Q: A phenylalanine sits on a strand of the target, among the hydrophobic side chains that a small binder is modelled against. The target is PTS sugar transporter subunit IIA from Lactobacillus crispatus, possibly just one domain of it.

Target sequence: FLRLSTLFDGKLIYLLKDKLTKEKVLDLMIDDLEKYHYVESDFRDNVYKREDLYSTAIGGGIAIPHPIKYAATQSKVSFARLNEPIKWDDKNMINVIKLRN

The 76-residue starting minibinder: SDEDKYIEAEDMDKDEKKEYIKGLKDFIKLLEKNVKKMKKKKEKGEFDEEEEEDEEELEEAIEFLKKYLKKLMKQN

This is the structural model for those sequences.
Amino acid sequence: FLRLSTLFDGKLIYLLKDKLTKEKVLDLMIDDLEKYHYVESDFRDNVYKREDLYSTAIGGGIAIPHPIKYAATQSKVSFARLNEPIKWDDKNMINVIKLRN
Amino acid sequence: SDEDKYIEAEDMDKDEKKEYIKGLKDFIKLLEKNVKKMKKKKEKGEFDEEEEEDEEELEEAIEFLKKYLKKLMKQN
């Protein structure tokens, strides 16, 4: 069986219509990963630590936040599509987020 | 608040589900466009190891979303 069925989940797909901030969208996605027990308590800090080093925006309106050096016991990927683009860094507006644990 | 309106697809009414499916279709198109741009950069030899991993994960995401979309459309 494909790892795709265990890596992705419909409850981790977000189609968000309202204008948010980078921190609000990251926190809501991380909150759910914690709620579902897919991540440990240090995951949030490691995601923000990685983002503080240099932005995870990759162009084309996509950001790929991820923790600095993190070994998950269960791999999951969350996706968000933002109807209202948000400022991710000084140079990038983002409407797609791929959050990887 | 209303800004946190994530709703499970199984719990959506008919109009919400139709809009969600349209949103997923648009999302897939956006991801495919970005993967296509990344592949052109790769052909020019400007692709590092981190970008290779990111491109592969985006392709896997596209395949997942397409299967999920088919599942949602079948649940009429």
């Amino acid at each position: 069986f494909l790892r795709l069925s265990t890596l992705f989940d419909g409850k981790l797909i977000y189609l968000l219509k309202d204008k948010l901030t980078k921190e609000k969208v990251l926190d809501l996605m991380i909150d759910d990963l914690e709620k579902y027990h897919y991540v440990e308590s240090d995951f949030r800090d490691n995601v923000y630590k990685r983002e503080d080093l240099y932005s995870t925006a990759i162009g084309g309106g996509i950001a790929i936040p991820h923790p600095i050096k993190y070994a998950a016991t269960q791999s999951k990927v969350s996706f968000a599509r933002l109807n209202e683009p948000i400022k991710w860094d000084d140079k990038n507006m983002i409407n797609v987020i791929k959050l990887r644990n | 608040s209303d800004e946190d309106k994530y709703i499970e697809a199984e719990d959506m009414d008919k109009d919400e589900k139709k809009e969600y499916i349209k949103g997923l279709k648009d999302f897939i198109k956006l991801l495919e466009k970005n993967v296509k741009k990344m592949k052109k950069k790769k052909e020019k030899g400007e692709f590092d190891e981190e970008e290779e991993e990111d491109e592969e994960e985006l392709e896997e995401a596209i395949e997942f979303l397409k299967k999920y979309l088919k599942k949602l459309m079948k649940q009429n």

How do the two meet?

A: All structures and effects on binding here come from prediction, not from laboratory measurement. That phenylalanine is the target's F79. The binder's first helix touches it along with L15, I62, R81 and V96, while the second touches it along with F8, I13 and K98. A short binder strand lies by the target's K11 and Y14.

Q: The binder's F27, in the first helix, rests on the target's F79, R81 and V96. What does F27M do?

A: It is predicted to bind better and becomes the current lead. Methionine keeps the same partners, and the binder's D26 gains a salt bridge to the target's R81, though its L24 leaves L15. A flexible chain may fit this patch more easily than a rigid ring.

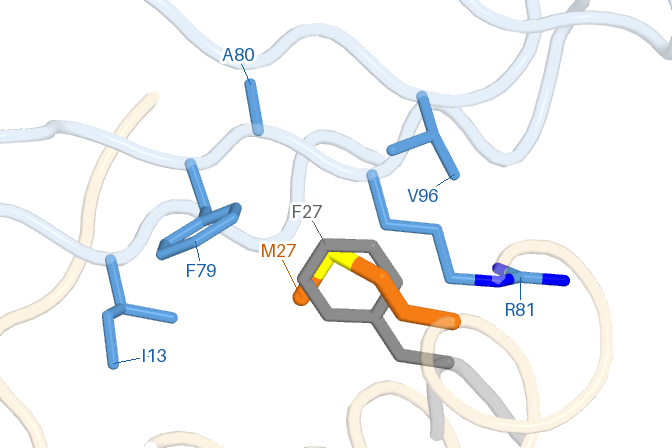
F27M is shown by the target's F79, R81 and V96, with the old side chain gray, the new one orange and target residues blue. Throughout, dashed lines are the polar contacts of just the one model drawn; the text goes by what most predictions agree on, which may be fewer bonds.

Q: One turn along, the binder's L30 lies against the target's I62 and V96. What about L30I?

A: The mutation is predicted to be harmless, and the current lead stays. Isoleucine touches the same residues, so the branching seems to matter little.

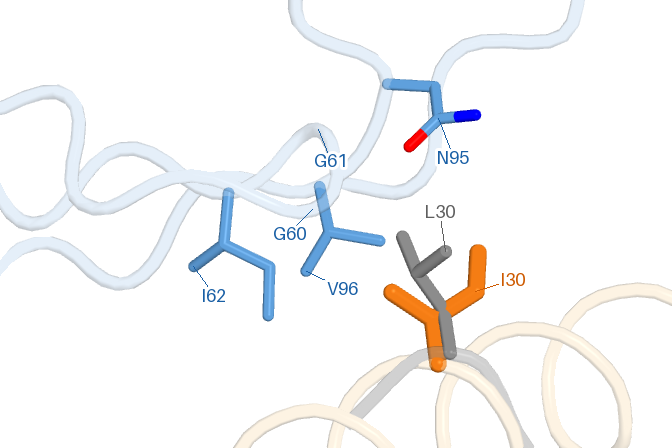
L30I is shown beside the target's I62 and V96.

Q: In the binder's second helix, L65 now contacts the target's F79. How does L65R fare?

A: It is a large predicted loss, and the model cannot place the binder with confidence. Arginine probably brings too long a chain, and a charge, to a spot that suits compact hydrophobic packing.

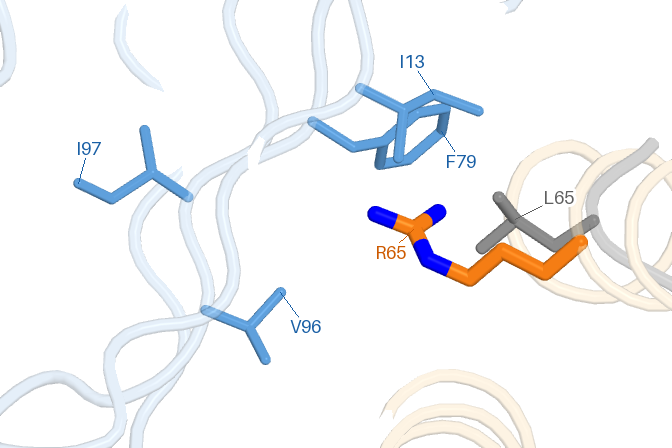
L65R is laid onto the earlier design's pose, near the target's I13 and F79.

Q: Back at the binder's L30, against the target's I62 and V96, what happens with L30A?

A: The mutant is level with the current lead by the score and is not kept. Alanine hardly reaches either residue, which suggests that this contact contributes little.

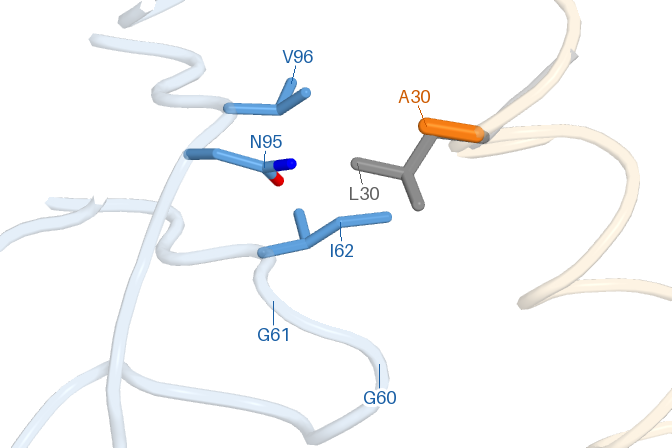
L30A is shown with the target's I62 and V96.

Q: The binder's N34, in the first helix, touches the target's I62 and hydrogen-bonds to the backbone of G59. And N34Q?

A: It outperforms the current lead in silico and takes its place. Glutamine bonds to the backbone of the target's I58 and G60 and lies against G59 and I62. Its extra methylene probably brings the amide within better reach of this glycine-rich loop. The binder's E50 also gains a hydrogen bond to the target's Y54.

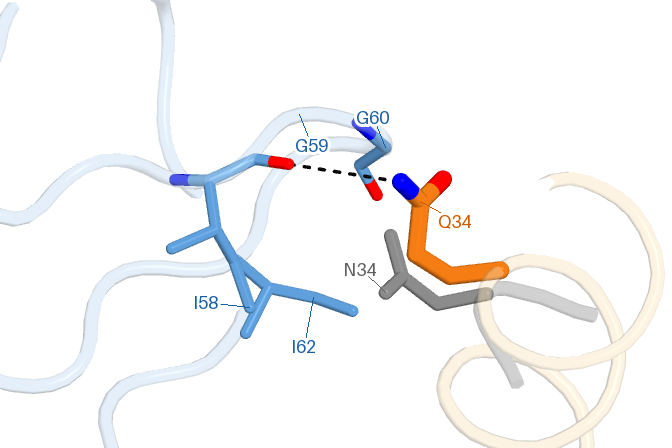
N34Q is shown at the target's I58, G59, G60 and I62.

Q: The binder's A61, in the second helix, sits against the target's F79 and K98. What comes of A61L?

A: It is predicted to bind far worse, with no reliable placement on the target. The helix presumably lies too close to the surface here to admit a leucine.

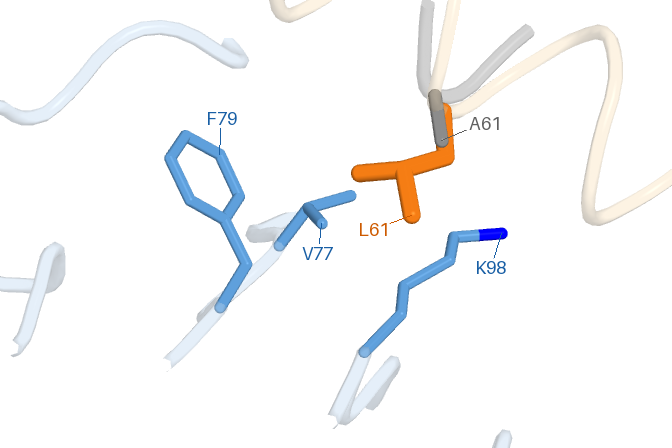
A61L is shown by the target's V77, F79 and K98.

Q: On the same binder helix, L58 contacts the target's I58 and I62. How does L58M compare?

A: It is inferior by the score. Methionine only grazes the target's I58 and I64, the binder shifts, and its Q34 loses the bond to G60. Leucine's branched shape may be what seats the helix against these isoleucines.

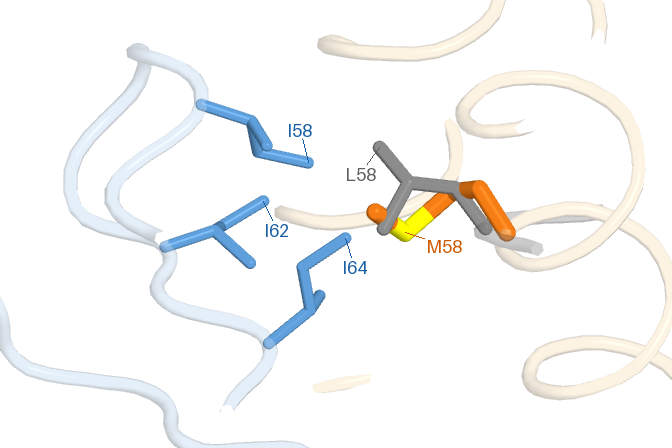
L58M is shown with the target's I58, I62 and I64.

Q: The binder's M27 rests on the target's F79, R81 and V96. What is the result of M27D?

A: A large predicted loss follows, and no dependable complex emerges. Although R81 is nearby, a short, charged aspartate probably cannot cover F79 and V96 as methionine and phenylalanine do.

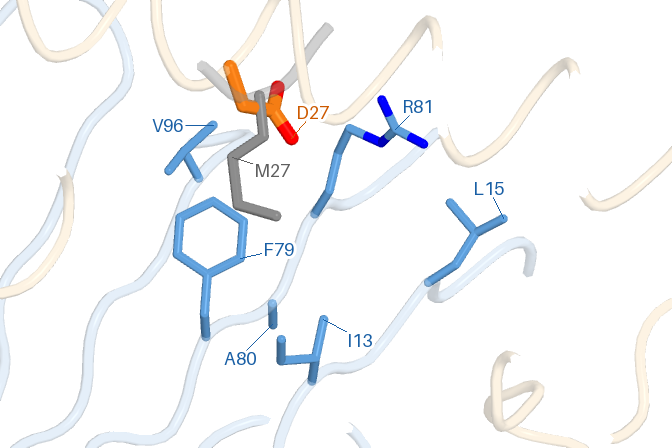
M27D is shown near the target's F79, R81 and V96.

Q: What if the binder's L65, touching the target's F79, is changed by L65F?

A: That mutant underperforms in silico. The ring reaches both I13 and F79 on the target, but the binder's L24 loses I13, its D54 loses I58 and its L58 loses I62. Extra bulk seems to disturb packing elsewhere, so hydrophobicity alone is not enough.

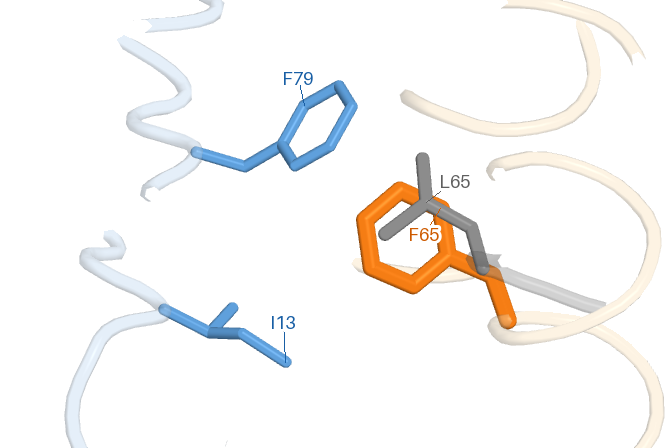
L65F is shown against the target's I13 and F79.

Q: The binder's Q34 bonds to the backbone of the target's I58 and G60 and touches G59 and I62. What does Q34A do?

A: It is predicted to be harmful. Alanine just brushes I62 and has no side-chain amide to bond with the loop. The binder shifts and its E50 loses the bond to Y54, consistent with glutamine anchoring this end.

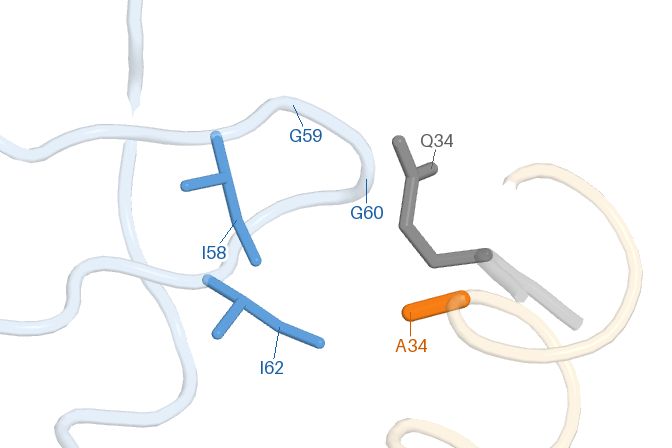
Q34A is shown beside the target's I58, G59, G60 and I62.

Q: The binder's E57, in the second helix, forms salt bridges with the target's K98 and R100. What about E57L?

A: The mutant is far inferior by the score, and its position on the target is uncertain. Leucine cannot pair with those positive charges, which is the likely cost.

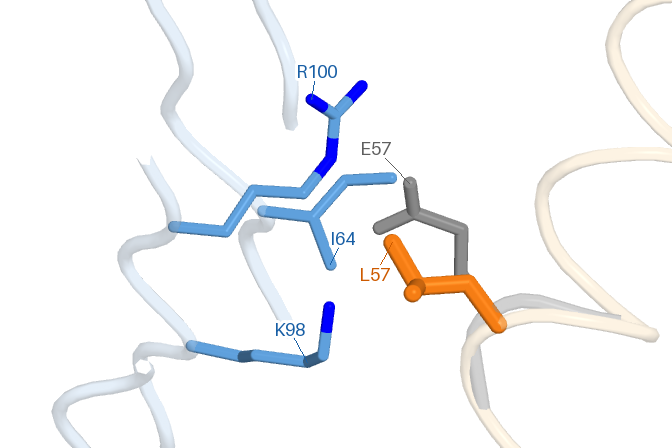
E57L is laid onto the earlier design's pose, near the target's K98 and R100.

Q: And E57K, at that same glutamate bridging the target's K98 and R100?

A: It too is predicted to bind far worse, without a trustworthy placement. Lysine puts a positive charge beside positive neighbours. Since neutral leucine also fares badly, losing the acid may be enough to explain it.

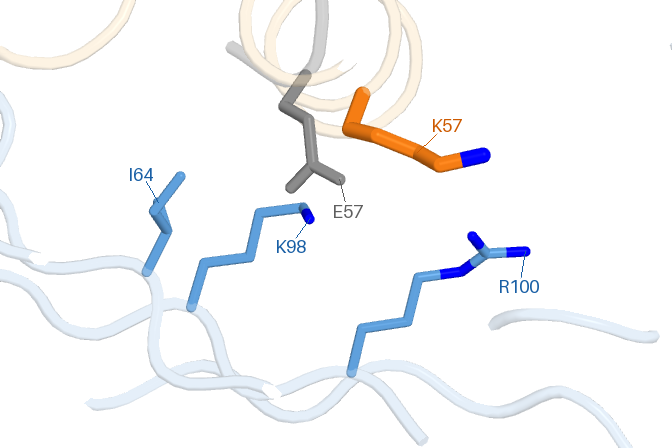
E57K is shown by the target's K98 and R100.

Q: Returning to the binder's L58, against the target's I58 and I62, how does L58E do?

A: It brings a large predicted loss. Glutamate forms a salt bridge with the target's K98, but the binder shifts, its L31 leaves I62 and its Q34 loses the bond to G60. The new charge pair apparently cannot replace leucine's fit against the isoleucines.

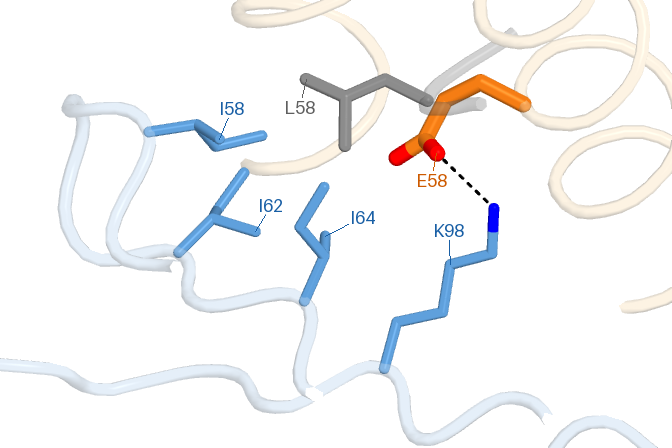
L58E is shown with the target's I58, I62 and K98.

Q: The binder's Y20, in the first helix, touches the target's I13 and L15. What follows from Y20M?

A: It is a large predicted gain and becomes the current lead. Methionine keeps those partners and also reaches the target's L4 and T6. The binder shifts, and its strand makes new contacts: D4 forms a salt bridge with the target's R3, Y6 meets S5 and I7 meets L4. Some contacts go, including the binder's M27 with F79. The slimmer side chain may let the target's N-terminal strand settle against the binder.

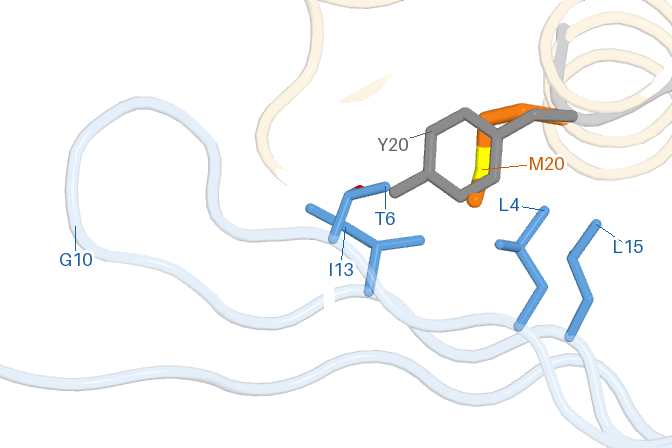
Y20M is shown among the target's L4, T6, I13 and L15.

Q: On the binder's strand, I7 touches the target's L4 and pairs with S5 through backbone hydrogen bonding. What about I7V?

A: No real change is predicted, so the current lead stays. Valine keeps both interactions and adds a hydrogen bond from its backbone to the target's T6. Both side chains suit a strand, and the pairing probably cares little which is present.

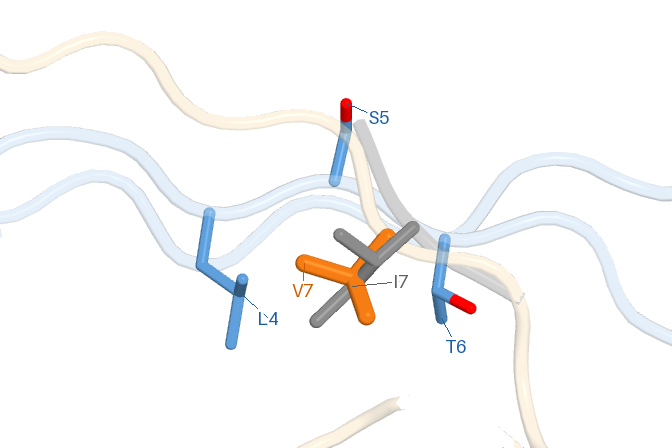
I7V is shown along the target's L4, S5 and T6.

Q: The binder's L31, in the first helix, contacts the target's I62. How does L31M fare?

A: It performs about equally in silico and is not carried forward. Methionine keeps I62 and also reaches F79. The contacts do not explain why that brings no gain.

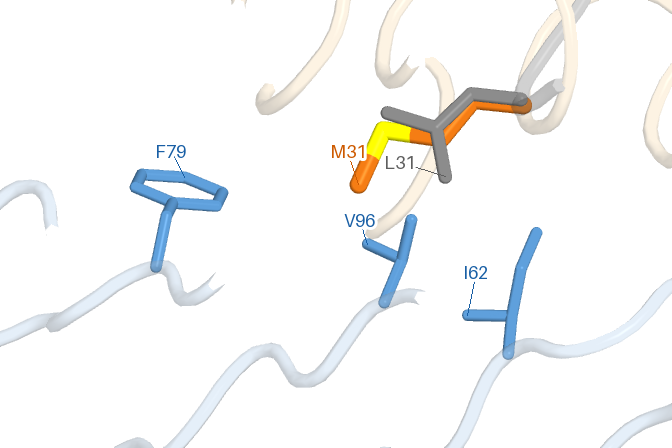
L31M is shown with the target's I62 and F79.

Q: The binder's Y6, on its strand, touches the target's S5 and D32 and hydrogen-bonds to D32. What does Y6E do?

A: It is predicted to be harmless, and the current lead stands. Glutamate gives up those contacts and puts a negative charge near D32. The tolerance is unexplained, though this position may be exposed enough for water to screen the repulsion.

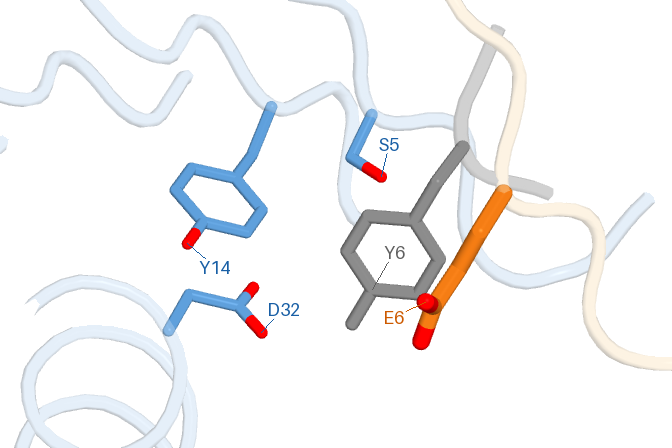
Y6E is shown near the target's S5 and D32.

Q: Which design is best overall?

A: It is Y20M/F27M/N34Q, which is far superior to the starting design by the score and has a confidently modelled interface.

Final sequence: SDEDKYIEAEDMDKDEKKEMIKGLKDMIKLLEKQVKKMKKKKEKGEFDEEEEEDEEELEEAIEFLKKYLKKLMKQN

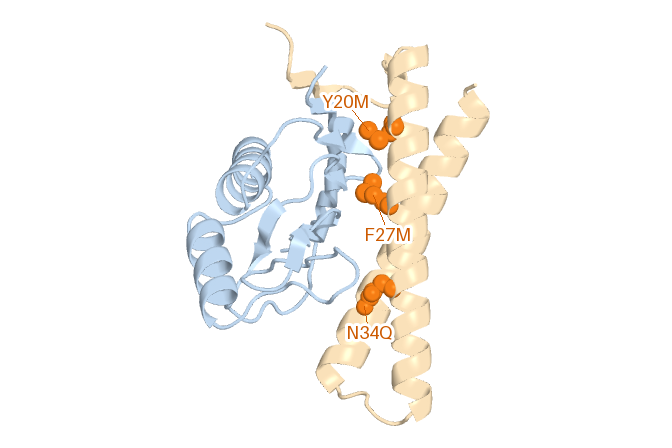
The final complex is shown with the target pale blue, the binder pale orange and the side chains that differ from the start as orange spheres.

Q: What does this target want from a binder?

A: On the binder's first helix, the predictions favor flexible hydrophobic side chains: methionine at 20 for the target's L4, T6, I13 and L15, and methionine at 27 for R81 and V96. At 34 they favor glutamine, whose amide reaches the backbone of the target's I58 and G60.

On the second helix, they favor an acid at 57 facing the target's K98 and R100, leucine at 58 against I58 and I62, and a small alanine at 61 and leucine at 65 over F79. Binder positions 6, 7, 30 and 31 tolerate the substitutions tried.

The changes predicted to weaken binding most are a charge at 27, 58 or 65, bulk at 61 and removal of the acid at 57. Methionine at 58, phenylalanine at 65 and alanine at 34 carry smaller predicted losses and are also best avoided.